The target is a redoxin domain-containing protein from Hyellaceae.

Target sequence: MNTIGNYAPDFELPGIDQKVYHLGNYRRQFQAIAVVFMSDLSEVNHYIERLKQLQTDFGGQKFTVIAIDSNYSPQPIAENIKAMQKYAHARKLNFPYLRDSNQDVAKAFKTQILPTVYLLDSDAVIRYQGRIDDGTESAVNHHYLRNSVESMLAGGRIERNYVDPVGVKINWRPQ

Starting binder sequence: MSFAEILFKRLIRLYKNGKISKEDYEFLKDVYKNMKDSSKDGKYTSSEESFFLEIFEEIMKKYQ

Co-folded model of the target and the binder:
Amino acid sequence: MNTIGNYAPDFELPGIDQKVYHLGNYRRQFQAIAVVFMSDLSEVNHYIERLKQLQTDFGGQKFTVIAIDSNYSPQPIAENIKAMQKYAHARKLNFPYLRDSNQDVAKAFKTQILPTVYLLDSDAVIRYQGRIDDGTESAVNHHYLRNSVESMLAGGRIERNYVDPVGVKINWRPQ
Amino acid sequence: MSFAEILFKRLIRLYKNGKISKEDYEFLKDVYKNMKDSSKDGKYTSSEESFFLEIFEEIMKKYQ
Repeated sequence: MNTIGNYAPDFELPGIDQKVYHLGNYRRQFQAIAVVFMSDLSEVNHYIERLKQLQTDFGGQKFTVIAIDSNYSPQPIAENIKAMQKYAHARKLNFPYLRDSNQDVAKAFKTQILPTVYLLDSDAVIRYQGRIDDGTESAVNHHYLRNSVESMLAGGRIERNYVDPVGVKINWRPQ
Repeated sequence: MSFAEILFKRLIRLYKNGKISKEDYEFLKDVYKNMKDSSKDGKYTSSEESFFLEIFEEIMKKYQ
């Protein structure tokens, strides 16, 4: 579902650093936030270096990525966080990585596909939504997220503000 | 003394008595420390306290 122009749902989620992140407070530090729903999946892992590069390139301009793992797991939250810590260490992630154990945040954002990005402005309004880029193991032809970040930080309009996400369905808790 | 402080004192005793692994102790200690640090910034400690309590209960199930 396209949610461009809506206020992003607020959230309070624990991160791999074992701190609780509050979007409403955290956003005050930034002009732009890319909220990325993702997990340790091959369909996500090929984006990781490009997300890290985005963080490196724009982090000095009040931009950050915030990644959220909302995939269902029967394991306790502490075990999920420990697994996420190992993943983040192995990939040398340079952005916050949070756990949405009850999936309420994924439901509130209405995300269905991993990975999906929601690019927020300083008022937490969704200005870009969907696919990160059209790359896989090969060269990227369309840098959807990067171009949107550049435009927004320059004070410009995002022309292509929605691109259907491509990936795998989020694993929902069984009923 | 808060309920979280009571549980943390119990955690220390469990560790000293060899009743909980170093890994689980360090994890819970870090969560508790982050909770305490956030309360000095403010008025928004309920989420951090709930996180500590939830994690404490989940980890302690391994040792029942």

Every structure and every effect on binding described here is a computed prediction, and none has been measured.

Trial 1 changes D to K at position 30 of the binder, which is likely a better binder than the starting design. D30, in the second helix, only grazes the target's Q18. K30 packs against it, and the backbone of the binder's F27 gains a hydrogen bond to the same glutamine. Lysine's long aliphatic stem probably supplies a surface that the short aspartate cannot. The mutation is carried forward.

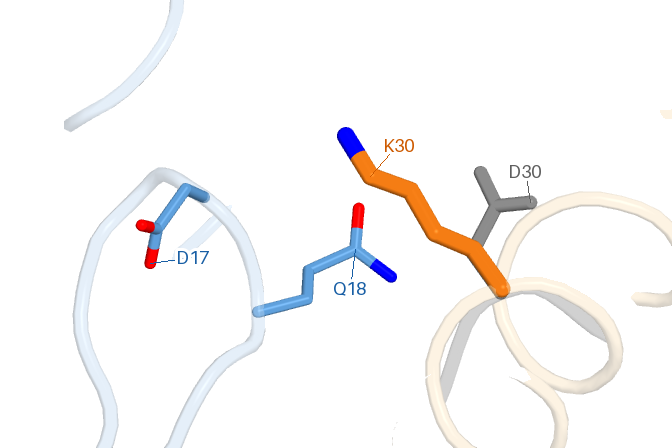
D to K at position 30 beside the target's D17 and Q18, with the old side chain in gray, the new one in orange and target residues in blue. Here and below, any dashes link polar atoms that lie close in one sampled model; the discussion ignores those that don't recur across predictions.

In trial 2, with E to Q at position 58, predicted binding suffers. E58, in the third helix, packs against the target's P76 and I77 and hydrogen bonds to the backbone of I77 and A78. Q58 keeps only the P76 packing and the I77 bond. These target residues lie where a loop enters a helix, and the exposed backbone NH groups at the start of a helix generally favor a negative partner. A neutral amide is plausibly a weaker substitute, and E58 stays.

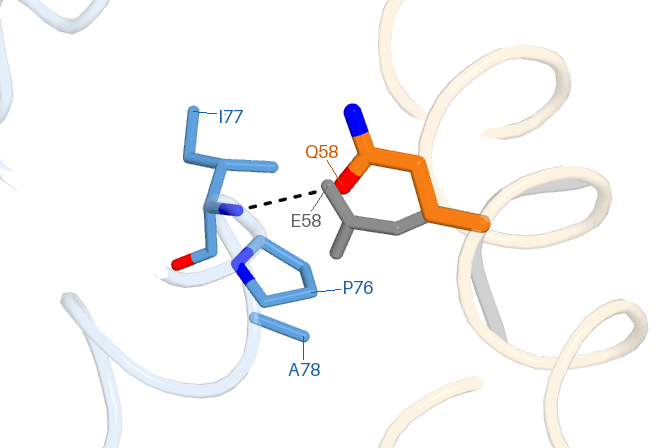
E to Q at position 58, with the target's P76, I77 and A78.

Trial 3 considers E to S at position 48, which is expected to leave binding about where it is. E48, in the third helix, packs against V20 on a target strand, while serine hardly reaches it. That packing alone seems to count for little in this design. With nothing gained, the mutation is not kept.

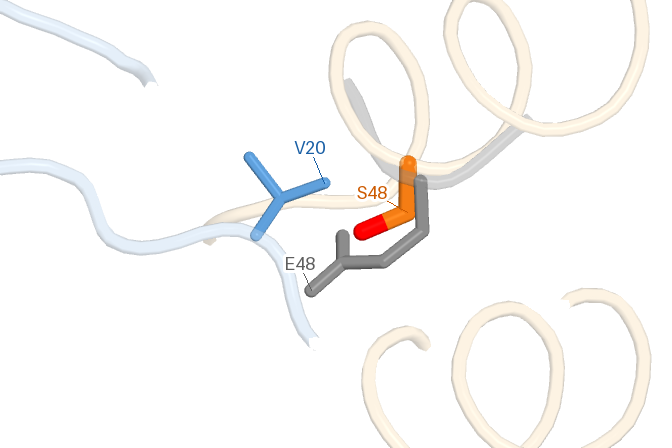
E to S at position 48, with the target's V20.

Trial 4 changes E to F at position 58, and the predicted consequence is greatly weakened binding. The model no longer places the binder reliably, so there are no new contacts to read. A phenyl ring cannot replace glutamate's hydrogen bonds to the target's I77 and A78 backbone, and its bulk may also be hard to fit.

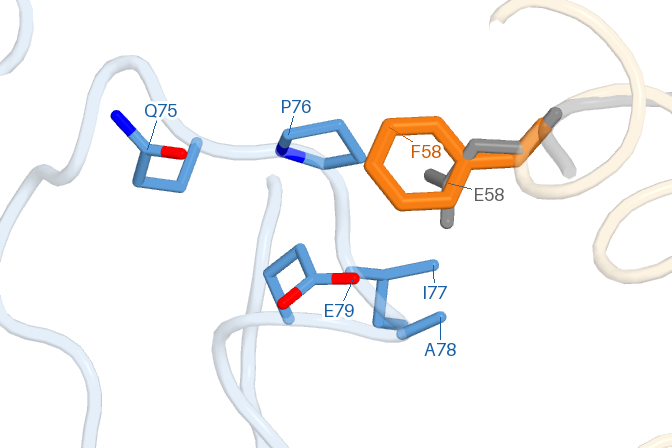
E to F at position 58, overlaid on the earlier complex, with the target's Q75, P76, I77, A78 and E79.

Trial 5, E to I at position 58, likely gives a far poorer binder than the best design so far. Again no dependable arrangement emerges. Isoleucine might seem a natural neighbor for the target's P76 and I77, but its side chain offers the backbone no hydrogen bond acceptor. Hydrophobic character alone appears insufficient here.

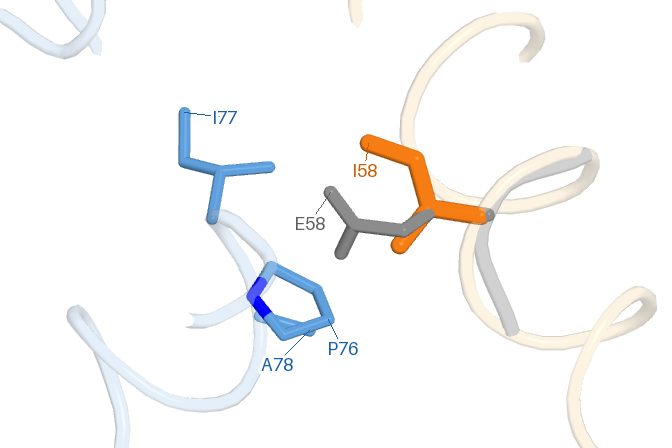
E to I at position 58, overlaid on the earlier complex, with the target's P76, I77 and A78.

In trial 6, with N to E at position 34, computed binding suffers badly. N34, in the second helix, hydrogen bonds to the backbone of the target's Q18 and packs against K19. The variant's placement is too uncertain to interpret. Asparagine can donate a hydrogen bond and glutamate normally cannot, and the new charge might also be repelled by the target's nearby D17. N34 is retained.

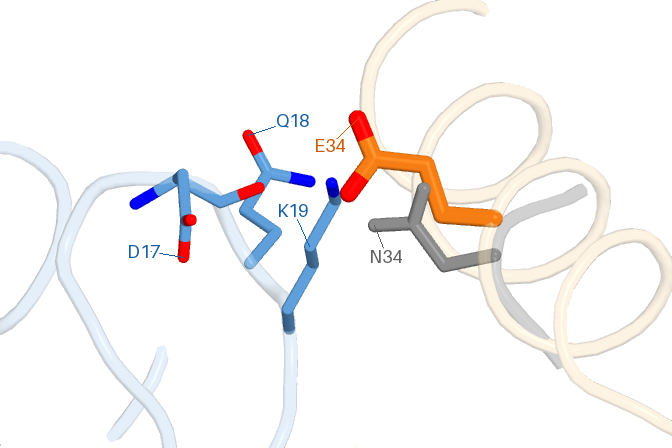
N to E at position 34, overlaid on the earlier complex, with the target's D17, Q18 and K19.

Trial 7 combines F to Y at position 51, I to L at position 55 and E to Q at position 58, and is expected to worsen binding sharply. Beforehand, F51 rests on a hydrophobic patch made of the target's P14, V20 and I81, while I55 lies against I77 and A78. Afterward, the model finds no convincing complex. Q58 alone causes a smaller predicted loss, so the added hydroxyl at 51 or the altered branching at 55 probably contributes, but they cannot be separated. None is kept.

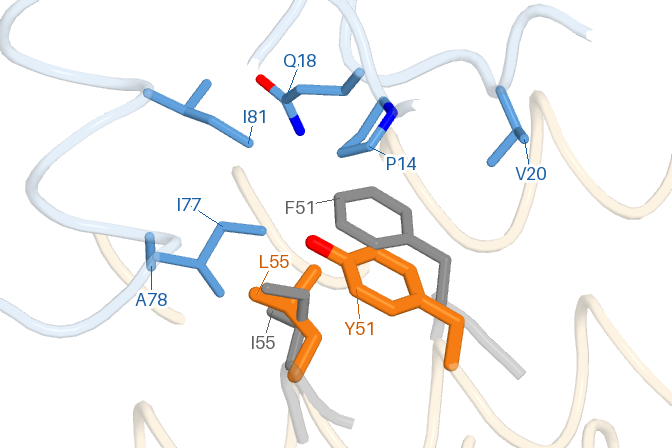
F to Y at position 51 and I to L at position 55, overlaid on the earlier complex, with the target's P14, Q18, V20, I77, A78 and I81.

Trial 8 changes I to V at position 12, K to L at position 43 and S to T at position 47, and the predicted consequence is strengthened binding. Position 12, in the first helix, has no lasting target contact with either residue. In the loop, K43 brushes the target's N25, whereas L43 makes no consistent contact. At 47, in the third helix, threonine keeps serine's hydrogen bond to the target's E12 and adds packing against it. The extra methyl group is a tempting explanation, but no mutation is isolated. All three are carried forward.

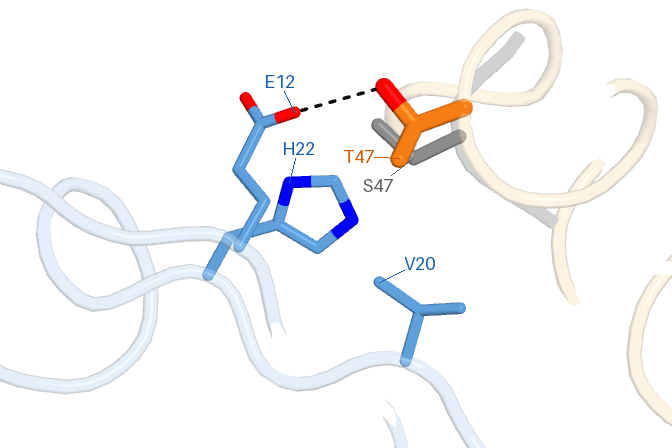
S to T at position 47, with the target's E12, V20 and H22.

Trial 9, E to A at position 48, likely yields a poorer binder than the best design so far. In this background, E48 both packs against the target's V20 and hydrogen bonds to H22. Alanine loses the bond and most of the packing. The earlier tolerance of serine may reflect its polarity, or the absence of the H22 bond in that design. E48 stays.

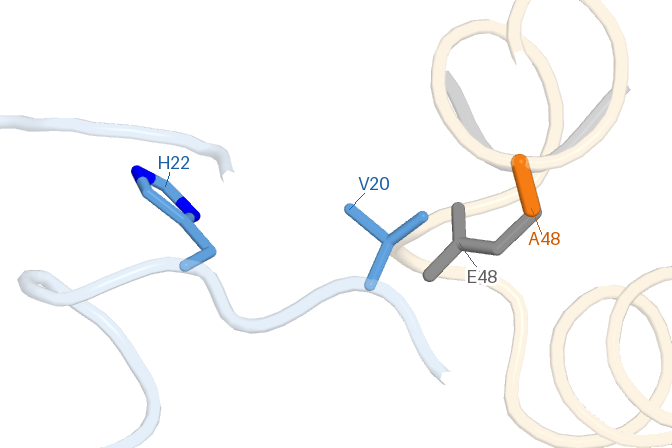
E to A at position 48, with the target's V20 and H22.

In trial 10, with V to I at position 31, predicted binding improves greatly. Both residues pack from the second helix against the target's Q18, and isoleucine's extra carbon may fill the space more snugly. Elsewhere, the binder's E58 picks up a hydrogen bond to the A78 backbone that the preceding model lacks. The binder's K62 loses both its salt bridge to the target's E79 and its unfavorable closeness to K82. These modest changes do not fully explain so large a gain. I31 is carried forward.

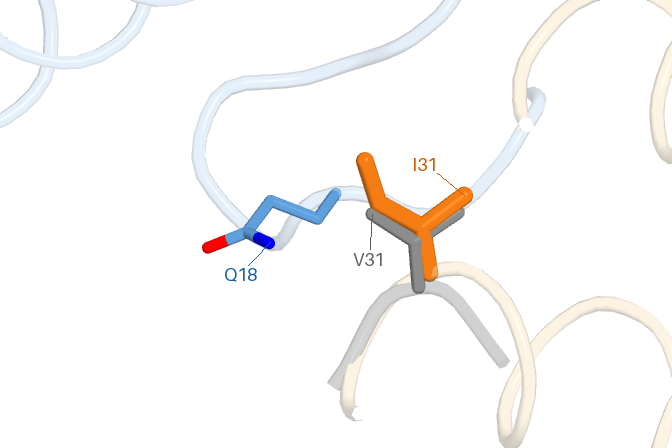
V to I at position 31, with the target's Q18.

Trial 11 considers I to E at position 59, which is expected to worsen binding severely. I59, in the third helix, packs against the target's A78. Glutamate keeps that contact and forms a salt bridge with the target's K82, but also sits close to its negative E79. Meanwhile the binder's E23 loses its own bridge to K82, and its T45 and E48 lose their contacts with H22. The binder's I55 gains packing on A78, and K62 returns to its mixed position near E79 and K82. The new salt bridge apparently cannot pay for repulsion and disturbance elsewhere, so I59 stays.

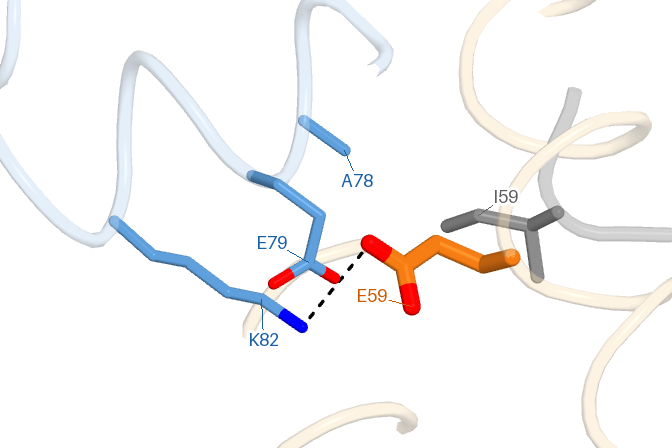
I to E at position 59, with the target's A78, E79 and K82.

Trial 12 changes D to N at position 41, and the predicted consequence is preserved binding. Neither residue at this second-helix position stays in contact with the target, which probably explains why removing the charge matters little. The mutation is not kept.

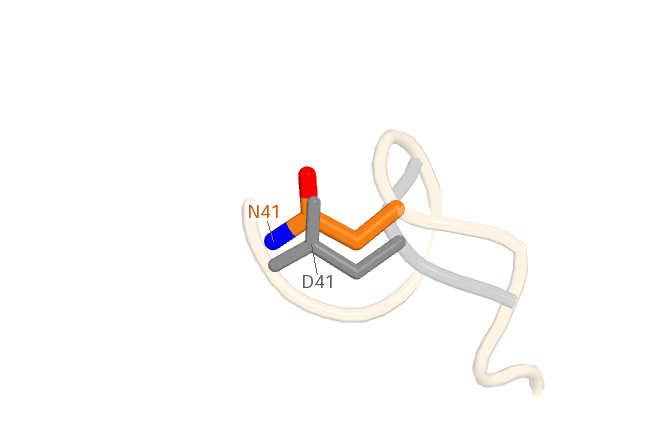
D to N at position 41, with no target residue near enough to be drawn.

Trial 13 combines S to H at position 2, K to E at position 33 and E to S at position 58, likely making a poorer binder than the best design so far. Positions 2 and 33 have no regular target contact before or after. S58 only skims the target's P76 and I77 and loses the backbone hydrogen bonds. The binder's I55 gains packing on A78, while its K62 approaches the like charge of K82. Position 58 is the natural suspect, though this trial cannot establish that. All three are dropped.

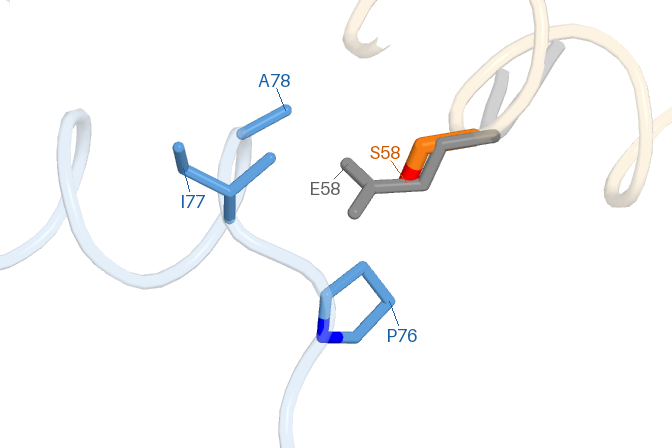
E to S at position 58, with the target's P76, I77 and A78.

In trial 14, with E to F at position 23, E to P at position 48 and I to V at position 55, computed binding suffers. F23, in the second helix, still packs against the target's K82 but cannot form the salt bridge. P48 keeps the V20 contact without the H22 bond, and V55 still meets I77. The whole binder shifts: its D41, L43 and Y44 reach the target's K19, Q29 and Y26 respectively, while its T45 leaves H22 and T47 leaves E12. The new contacts seem not to compensate, and no single mutation can be blamed. None is kept.

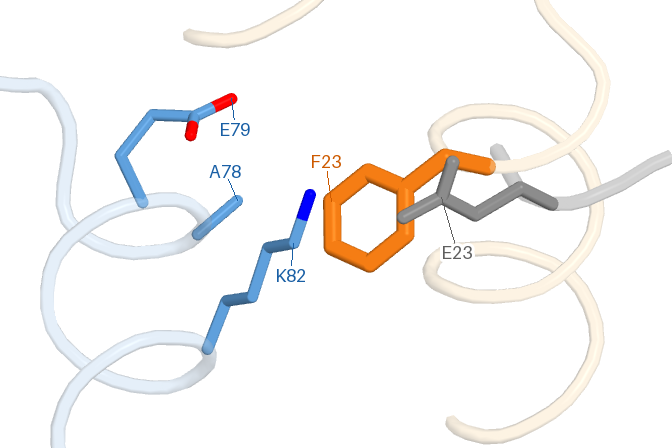
E to F at position 23, with the target's A78, E79 and K82.

Trial 15 considers I to N at position 31, T to K at position 45 and E to F at position 48, which together are expected to worsen binding greatly. The original residues contact the target's Q18, its E12 and H22, and its V20 and H22, respectively. With all three replaced, the model cannot settle on a binding arrangement. Each substitution changes the chemistry of an interface residue, so any could contribute, and all are dropped.

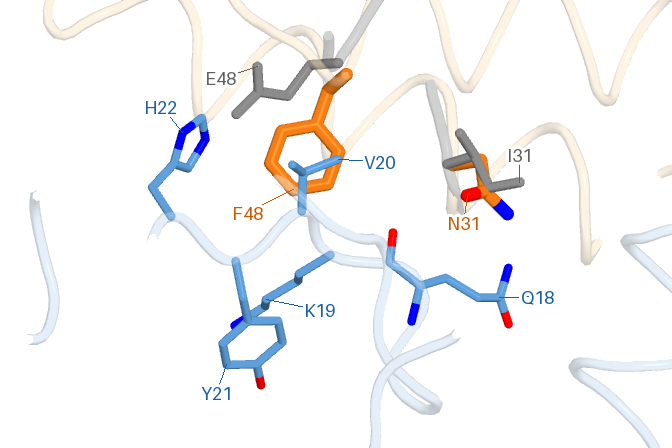
E to F at position 48 and I to N at position 31, overlaid on the earlier complex, with the target's Q18, K19, V20, Y21 and H22.

Trial 16 changes T to S at position 45, and the predicted consequence is essentially unchanged binding. From its loop, T45 hydrogen bonds to the target's E12 and packs against H22. Serine loses the bond and only lightly touches H22, so these contacts appear dispensable. With no gain, T45 stays.

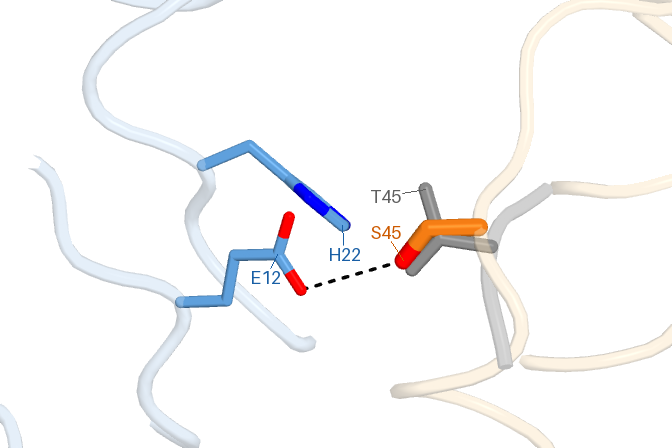
T to S at position 45, with the target's E12 and H22.

Trial 17, E to S at position 58 alone, likely gives a poorer binder than the best design so far. Serine just grazes the target's P76 and seems too short to reach the I77 and A78 backbone. As in trial 13, the binder's I55 gains packing on A78 and its K62 nears K82; here its T45 also leaves H22. This mutation could by itself account for that earlier loss, and it is not kept.

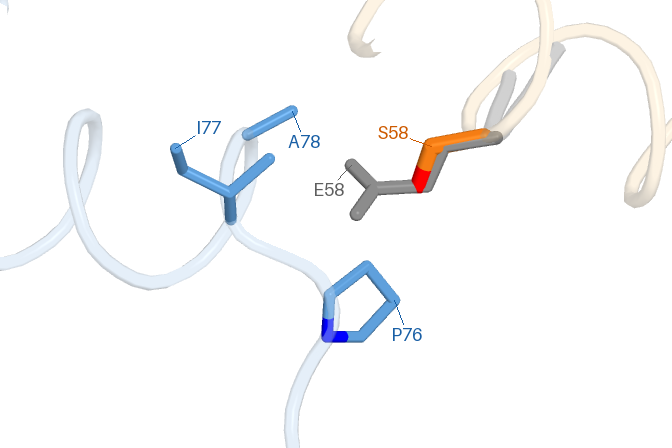
E to S at position 58, with the target's P76, I77 and A78.

In trial 18, with E to V at position 48, predicted binding suffers heavily. Valine still packs against the target's V20 but cannot hydrogen bond to H22. The binder's T45 also loses H22, and its K62 moves near the target's K82. Alanine gives up the same hydrogen bond at less cost, so the contacts do not explain the whole effect. Valine's branched shape, which is less favorable in a helix, may add to it. E48 stays.

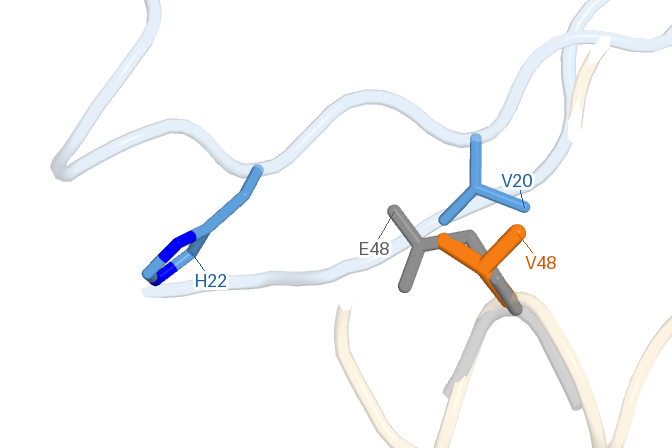
E to V at position 48, with the target's V20 and H22.

Trial 19 considers F to V at position 51, which is expected to worsen binding drastically. F51 spans the target's P14, V20 and I81, and with valine the binder has no trustworthy placement. Valine is hydrophobic too, but probably too small to cover this patch. F51 is retained.

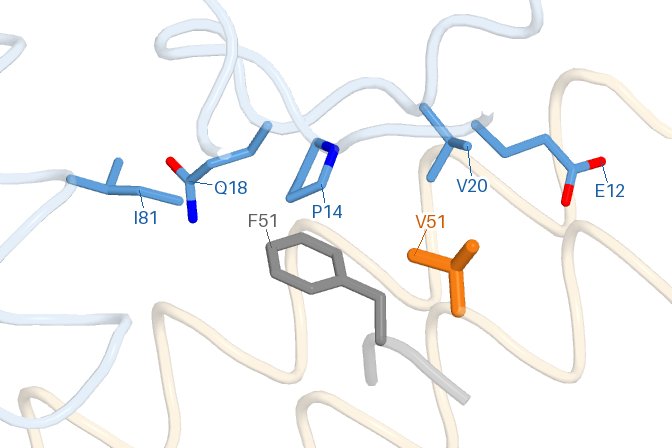
F to V at position 51, overlaid on the earlier complex, with the target's E12, P14, Q18, V20 and I81.

The best design overall is the one from trial 10. It carries I to V at position 12, D to K at 30, V to I at 31, K to L at 43 and S to T at 47. Its interface is modelled with confidence, and it is predicted to bind far better than the starting design.

Final binder sequence: MSFAEILFKRLVRLYKNGKISKEDYEFLKKIYKNMKDSSKDGLYTSTEESFFLEIFEEIMKKYQ

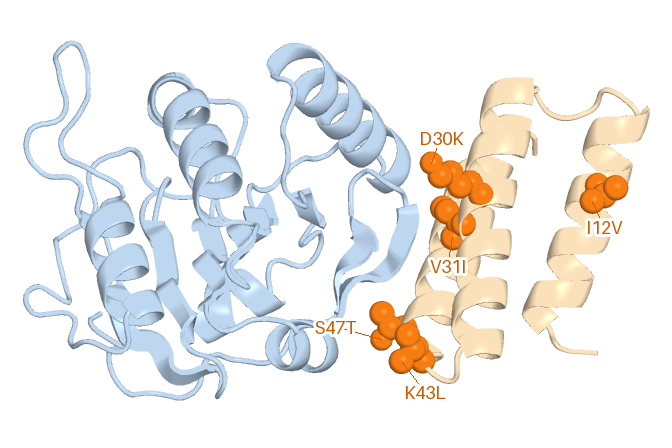
The final complex, with the target in pale blue, the binder in pale orange and side chains that differ from the start as orange spheres.

The predictions favor a binder whose second and third helices carry the interface. On the second helix, they favor side chains with enough aliphatic surface to pack around the target's Q18, namely lysine at 30 and isoleucine at 31. Asparagine at 34 bonds to the target's D17 and Q18 backbone. The binder's F27 packs against Q18, A78, I81 and K82, and its E23 and D24 pair with K82, although none of these three is tested alone.

On the third helix, the predictions favor phenylalanine at 51 over the target's P14, V20 and I81, and glutamate at 58 to meet the backbone of I77 and A78. Position 48 does best with a polar residue, with glutamate able to reach the target's H22. Threonine at 47 against the target's E12 and isoleucine at 55 against I77 fit the model, though their support comes from combined mutations, and isoleucine at 59 suits the target's A78. Conservative changes at 41 and 45 matter little. The changes to avoid, by these predictions, are a negative charge at 34 or 59, a small side chain at 51, a nonpolar one at 48, and the loss of glutamate at 58, especially to a hydrophobic residue.